# Fitting a nanobody to the helices of phosphopantetheine adenylyltransferase

A surface rich in glutamine, asparagine and histidine poses a problem of exchange: each polar group that a binder buries gives up water and needs a partner in return. This site on Sphaerochaeta phosphopantetheine adenylyltransferase mixed such groups with hydrocarbon side chains, mostly along helices. All structures and binding effects described here came from computation rather than measurement.

Target sequence: MKPSYNVAMLPGSFDPPTNGHIDIIERSAILYNKLFVVVADNVQKNCIFTAEERKHMLEQILSGHKNIEVVSYRGLVVEFARENGIGVMIRGVRALVDFGYEFELAMTNKQLNESLEVLFMPTSPKYFQLRSSAIKEMAAYGADISPMVPPLVVQMMGNRVKLLTQ

Starting nanobody (VHH): QVQLQESGGGLVQAGGSLRLSCAASGSVFSIYNVTWYRQAPGKQREWVATMNDKGVATYASSVEGRFTLSRDNAKNTVYLQMNSLKPEDTAVYYCNLFYKNKNYWGQGTQVTVSS

The two are predicted to dock like this:
């Protein structure tokens, strides 16, 4: 399928979705005619939520945006892009330490799909240090995560953490 | 302060229908961000459906097309219409309300679907 550069994708684990994720997604959606938010459906055992649950949370949170489609995908994201005619992949960058990894991944993705352009978007300064792993740890110890995540995530995290402690 | 009461459970044959209700009482201003969970014996509690404050509903794939959420704000009640019920839907169904940064749970209602 011929790629469209008016169509972008934004892949991630989103486990859970954070205010930093939503910021990047909403800023990206302004720039493109259509944005696919792609929940990675990996066999990783670290995820606190299933891919279906993560897709559900994003669909609810992003329900006001007509040009956003949330999907889950198992496999290489470059193949999802090829299958759906997607010309742009957006990667959020939280810190300079992450950039080296993201740069190498972008080079690998370009070799696998030469027509796919990878663009980097830095997170807003107010979400600079938000990491899903830190949020999961804080929630496990009963810390208030409401400044860091959307309300639906607070709700679902509260329900899930009871099962994960001890 | 806030209390949730589920009702409408029972025994039904496969292919049948039930309508569950979740009524909120106490110091609650409005009922929104309501989620239904279910728990079968020996299994973990699983997400079923959510309705947000804009009236948008999403459903687990196992129930999509068969279950429908609705809300009556005047009665502070959310309904889960369950059609085309299957034995796999047998579980205790719980409603969960997120209100003023706290999670509230009802005590659950048993749904049993016979083959």
């Amino acid at each position: 399928m011929k790629p469209s550069y008016n169509v972008a994708m934004l892949p991630g684990s989103f486990d859970p979705p954070t205010n930093g994720h939503i910021d990047i997604i909403e800023r990206s959606a302004i720039l493109y005619n259509k944005l696919f938010v792609v929940v990675a459906d990996n066999v990783q055992k670290n995820c606190i939520f299933t891919a279906e649950e993560r897709k559900h949370m994003l669909e609810q949170i992003l329900s006001g945006h007509k040009n956003i489609e949330v999907v889950s995908y198992r496999g290489l994201v470059v193949e999802f892009a090829r299958e759906n005619g997607i010309g742009v992949m957006i990667r959020g960058v939280r810190a300079l330490v992450d950039f080296g990894y993201e740069f190498e991944l972008a080079m690998t993705n370009k070799q696998l799909n030469e027509s796919l352009e990878v663009l980097f978007m830095p997170t807003s300064p107010k979400y600079f240090q938000l990491r899903s792993s830190a949020i999961k740890e804080m929630a496990a110890y009963g810390a208030d995560i409401s400044p860091m995540v959307p309300p639906l995530v607070v709700q679902m995290m509260g329900n899930r953490v009871k099962l994960l402690t001890q | 302060q806030v209390q949730l009461q589920e009702s409408g459970g029972g025994l039904v044959q496969a292919g049948g229908s039930l309508r569950l209700s979740c009524a909120a009482s106490g110091s609650v201003f409005s009922i929104y961000n309501v989620t239904w969970y279910r728990q079968a014996p020996g299994k973990q509690r699983e997400w079923v459906a959510t309705m947000n404050d804009k009236g948008v509903a999403t459903y687990a794939s196992s129930v999509e097309g068969r279950f429908t959420l609705s809300r009556d704000n005047a009665k502070n009640t959310v309904y889960l219409q369950m059609n085309s019920l299957k034995p796999e839907d047998t579980a205790v169904y719980y409603c969960n309300l997120f209100y003023k940064n706290k999670n509230y749970w009802g005590q659950g209602t048993q749904v049993t679907v016979s083959s």

Residues are numbered sequentially along each chain, without an antibody numbering scheme. In the starting model, the binder's CDR2 and nearby framework met the target's Glu52, His56 and Gln60, while CDR1, CDR3 and other framework residues met the stretch from Pro151 to Asn159. Each mutant was made from, and compared with, the working design, meaning the best one up to that point.

## The CDR1 and CDR2 contacts

Introducing N33Y+N52H into the binder sharply lowered its predicted affinity. Asn33 in CDR1 had only grazed the target's Gln155, whereas Asn52 in CDR2 had hydrogen-bonded to and rested against the target's Gln60. The mutant gave no reliable pose. Either ring may have been too bulky, but their effects could not be separated.

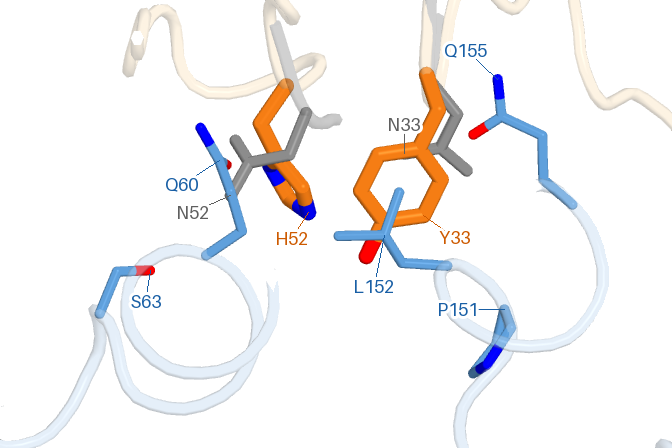
N33Y+N52H near the target's Gln60, Leu152 and Gln155, with old side chains gray, new ones orange and target residues blue. Throughout, dashed lines are the polar contacts of just the one model drawn; the discussion ignores those that don't recur across predictions.

For T58P, the computed result was a large loss relative to the working design. Thr58 in CDR2 had hydrogen-bonded to the target's His56 and Gln60, and no dependable pose emerged with proline. Proline lacks both a hydroxyl and a backbone NH, so it may have removed those bonds or distorted the strand.

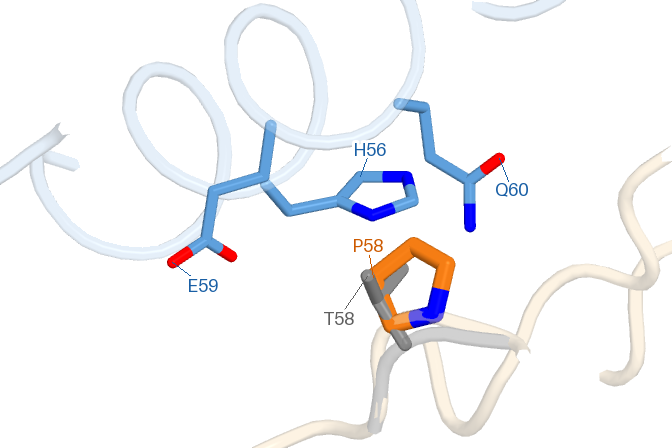
T58P laid onto the earlier design's pose, beside the target's His56, Glu59 and Gln60.

## CDR3 at Pro151 and Val154

The F98L+N101P mutant was predicted to bind far less avidly than the working design. In CDR3, Phe98 had lain against the target's Pro151, Val154 and Gln155, while Asn101 had brushed its Asp144, Ser146 and Val154. The mutant could not be placed with confidence. Proline may have bent the loop unfavorably, though the smaller leucine could also have contributed.

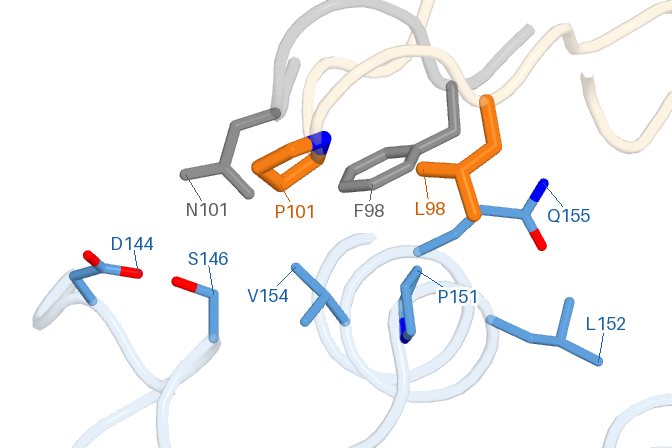
F98L+N101P with the target's Asp144, Ser146, Pro151, Val154 and Gln155.

For F98V, binding was expected to be much weaker, and the pose was again uncertain. Valine is hydrophobic but short and branched next to the backbone, so it probably could not reach across the target patch that Phe98 had covered.

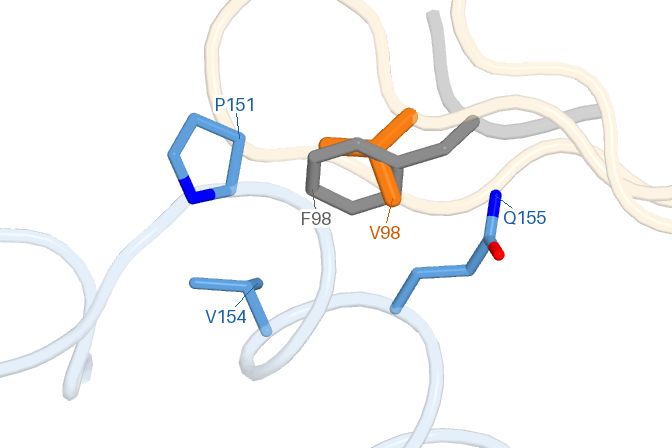
F98V beside the target's Pro151, Val154 and Gln155.

## The surroundings of Gln155

Introducing I31E+T35L into CDR1 raised the predicted affinity. Neither isoleucine nor glutamate at position 31 made lasting contact with the target. Thr35 had hydrogen-bonded to the target's Gln155, and Leu35 exchanged that bond for packing against Leu152, Gln155 and Met156. Covering this hydrophobic patch plausibly explained the gain, although neither mutation was tested alone. Both entered the working design.

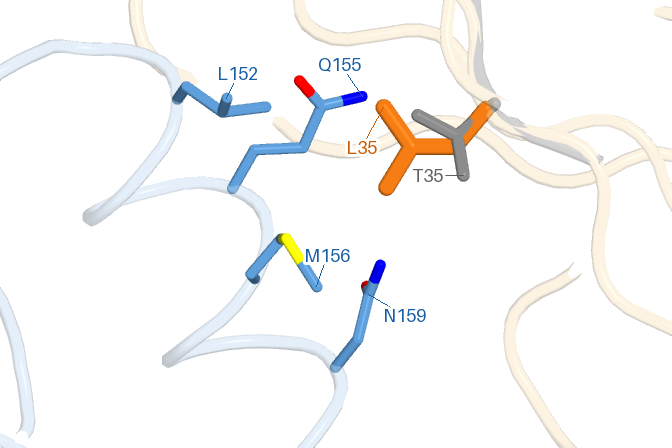
T35L among the target's Leu152, Gln155, Met156 and Asn159.

With N103D, the modelled result was a large loss. Asn103 in CDR3 had leaned on the target's Gln155 and hydrogen-bonded to its backbone, but aspartate scarcely reached it. The binder's Tyr37 and Asn96 also lost their bonds to the target's Asn159, despite new bonds from CDR2 to His56 and Gln60. Aspartate cannot donate a side-chain hydrogen bond, which probably made it a poor partner for a backbone carbonyl.

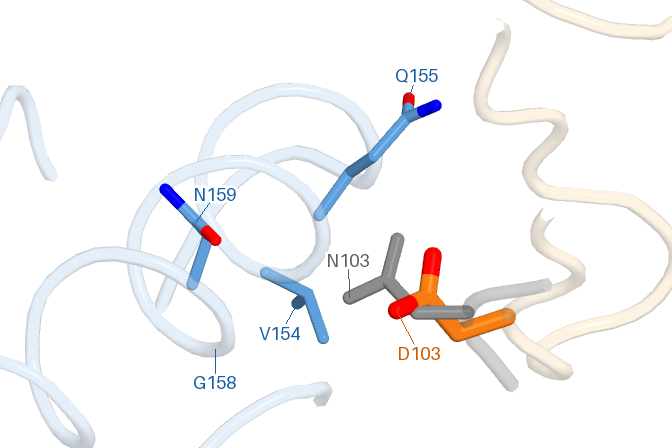
N103D near the target's Val154, Gln155, Gly158 and Asn159.

## CDR2 against His56 and Gln60

The T58H mutant was predicted to bind much less avidly than the working design. Like threonine in this background, histidine lay against the target's His56 and Gln60 and hydrogen-bonded to Gln60. It also reached Glu59, while the binder's Val56 lost contact with the target's Ser63. The ring may have displaced the loop, but these contacts did not readily account for so large a loss.

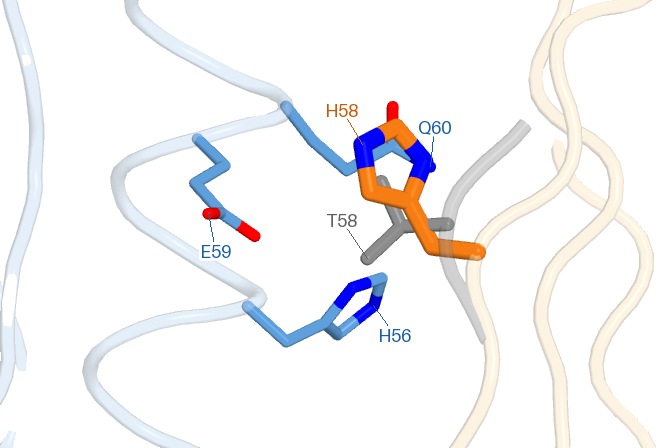
T58H beside the target's His56, Glu59 and Gln60.

## The Leu152 patch and its neighbors

For N33H, much weaker binding was expected. In the working design, the binder's Asn33 now nestled against the target's Leu152. Histidine made only glancing contact there, and the binder's Asn103 stopped packing against the target's Gln155. The rigid ring apparently fitted this spot less well than the amide.

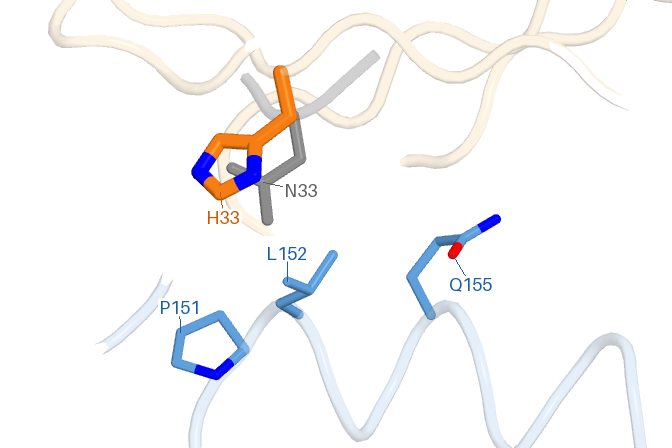
N33H with the target's Pro151, Leu152 and Gln155.

Introducing L35Y+T58I greatly lowered the predicted affinity and left no trustworthy pose. Tyrosine may have overfilled the space that Leu35 occupied against the target's Leu152, Gln155 and Met156. Isoleucine, meanwhile, lacked the hydroxyl that Thr58 could offer the target's Gln60. Either change could have been responsible.

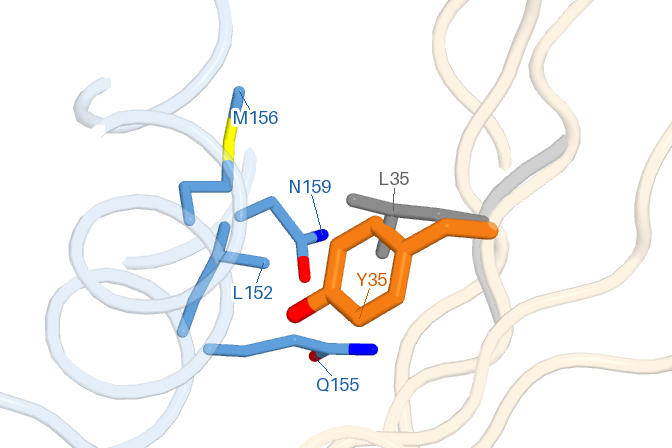
L35Y laid onto the earlier design's pose, near the target's Leu152, Gln155, Met156 and Asn159.

## CDR3 at Gln155 and Asn159

For N96S+N103H, the calculation gave a steep loss. Asn96 had hydrogen-bonded to the target's Gln155 and Asn159, and the shorter serine hardly met either. His103 lay against the target's Gln155 and Gly158 but lacked the bond that Asn103 had made to the Gln155 backbone. The paired result suggested that this surface needed well-placed hydrogen bonds as well as coverage.

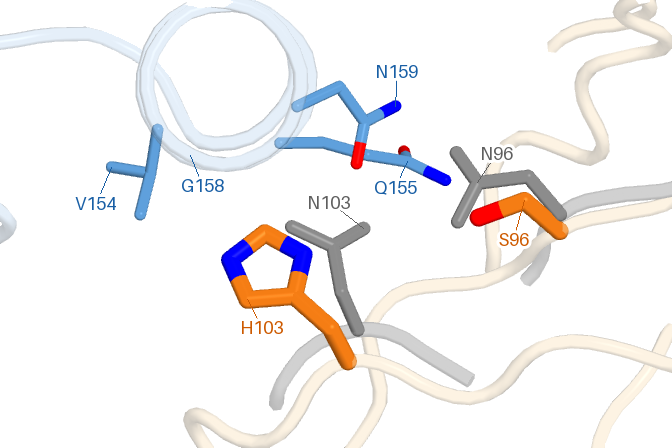
N96S+N103H near the target's Val154, Gln155, Gly158 and Asn159.

The L97G mutant was predicted to bind more avidly, and it became the working design. Leucine and glycine alike only skimmed the target's Gln155, so direct contacts did not explain the gain. Glycine may have allowed its CDR3 neighbors, Asn96 and Phe98, to settle more comfortably.

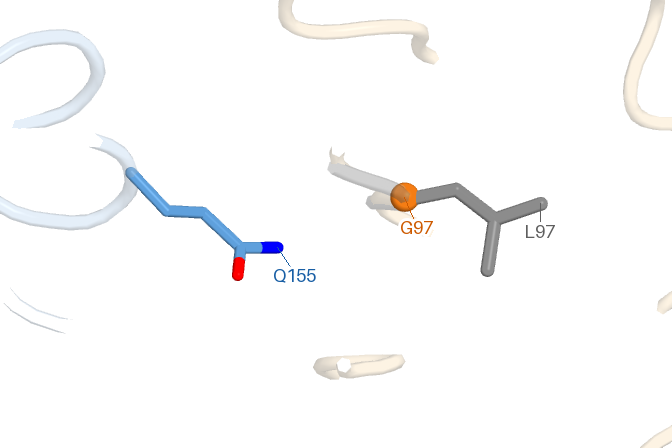
L97G beside the target's Gln155.

## Loop positions in and around the site

For F29V, binding was expected to be on par with the working design's. Neither side chain at this CDR1 position stayed in touch with the target, consistent with the ring being dispensable to the interface. The mutation was not kept.

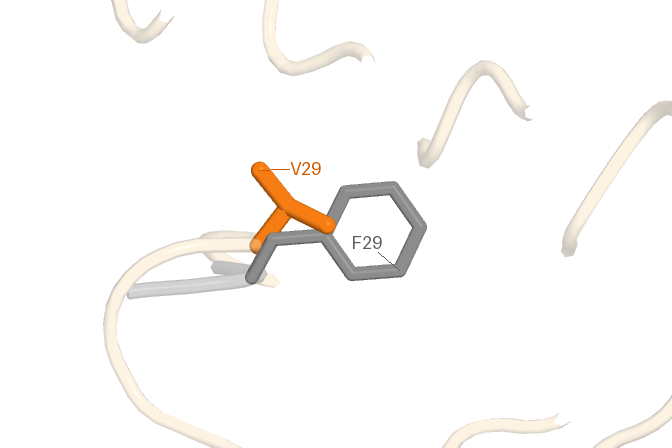
F29V, with no target residue close enough to be drawn.

Introducing N96Y cut the predicted affinity severely. The binder's Asn96 had bridged the target's Gln155 and Asn159, and with tyrosine no convincing pose was found. A large ring probably could neither fit there nor reproduce the amide's hydrogen bonds.

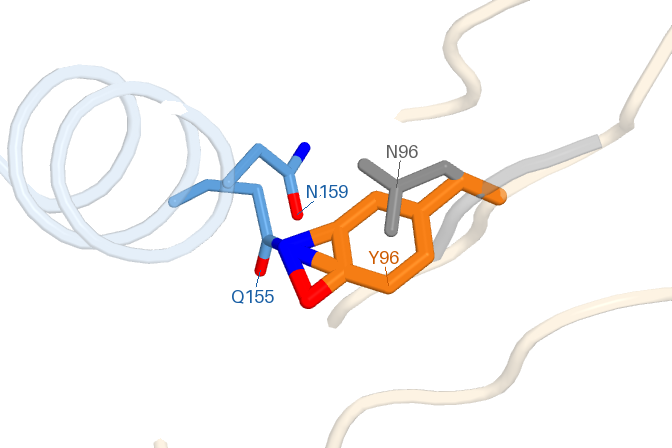
N96Y with the target's Gln155 and Asn159.

With N33T, the computed result was a loss relative to the working design. Asn33 had packed against the target's Leu152 and bonded through its own backbone to Gln155, whereas threonine kept only a faint contact with Leu152. The binder's Leu35 left the target's Met156, and its Tyr37 switched its hydrogen bond from Asn159 to Gln155, amid other small rearrangements. Since threonine and histidine both fared worse, asparagine's particular shape seemed to matter more than size alone.

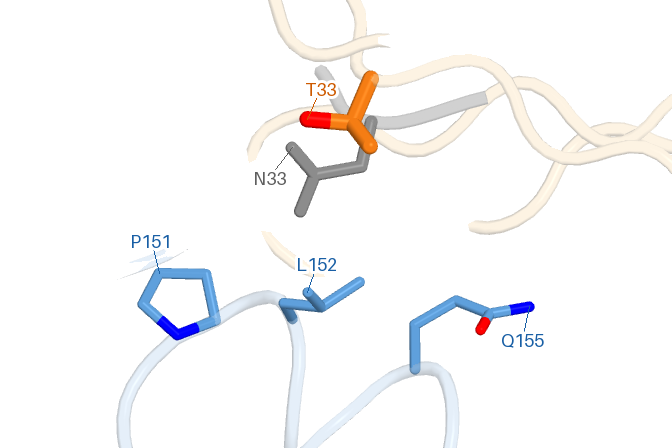
N33T near the target's Pro151, Leu152 and Gln155.

The Y59H mutant was predicted to bind about as well as the working design and was not adopted. Tyr59 in CDR2 had only brushed the target's Glu52, and histidine made no persistent contact, so there was apparently little to lose.

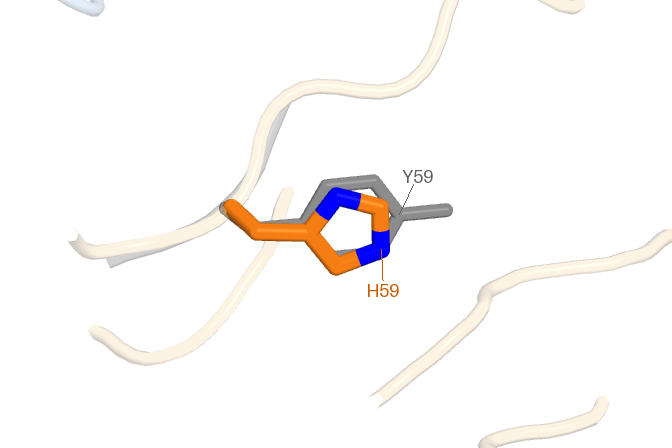
Y59H, with no target residue near enough to appear.

For A57K, stronger binding was expected, and the mutation joined the working design. Both alanine and lysine at this CDR2 position lay at the fringe of the target's Gln60. Elsewhere, the binder's Leu35 regained packing against the target's Leu152. Lysine's charge might have suited the acidic residues of the target helix opposite, but no salt bridge appeared and the cause remained unclear.

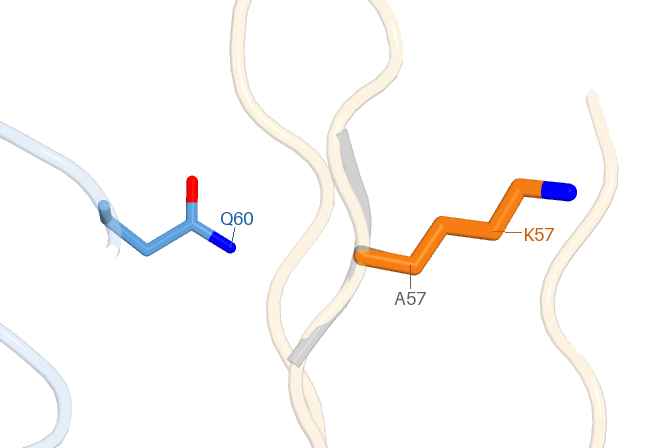
A57K beside the target's Gln60.

Introducing V28I+F98L left the predicted affinity about the same, and neither mutation was kept. Position 28 in CDR1 stayed clear of the target, while Leu98 covered the target's Pro151, Val154 and Gln155 as phenylalanine had. The binder gained a hydrogen bond from Asn33 to Gln155, but lost those from Tyr37 and Asn96 to Asn159 and from Thr58 to His56. Leucine's adequacy here cast suspicion on proline in F98L+N101P, although the backgrounds differed.

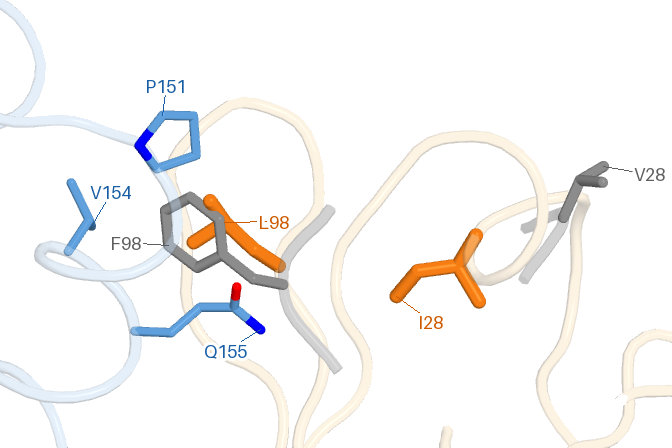
V28I+F98L, shown at the target's Pro151, Val154 and Gln155.

## The interface as a whole

The best design carried I31E+T35L+A57K+L97G. It was predicted to bind far more strongly than the starting nanobody, with a confidently modelled interface.

Final sequence: QVQLQESGGGLVQAGGSLRLSCAASGSVFSEYNVLWYRQAPGKQREWVATMNDKGVKTYASSVEGRFTLSRDNAKNTVYLQMNSLKPEDTAVYYCNGFYKNKNYWGQGTQVTVSS

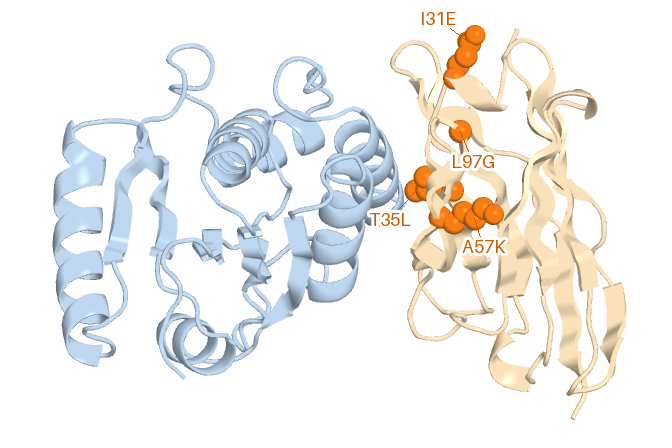
The whole final complex, with the target pale blue, the binder pale orange and side chains that differ from the start as orange spheres.

The predictions favored compact polar side chains opposite the target's amides. Binder Asn96 and Asn103 bonded to Gln155 and Asn159, supported by Tyr37 and Trp105, while Asn33 fitted against Leu152. On the other target helix, binder Thr50, Asn52 and Thr58 supplied hydrogen bonds to His56 or Gln60, with Trp47 and Ser61 meeting Glu52.

The target's hydrophobic patches favored side chains with enough reach: leucine at binder position 35 for Leu152 and Met156, and phenylalanine, or possibly leucine, at 98 for Pro151 and Val154. Gly97 and Lys57 helped for reasons the contacts left open, and positions 28, 29 and 59 tolerated the changes tried. The predictions argued against histidine or threonine at binder position 33, proline or histidine at 58, tyrosine at 96, valine at 98 and aspartate at 103.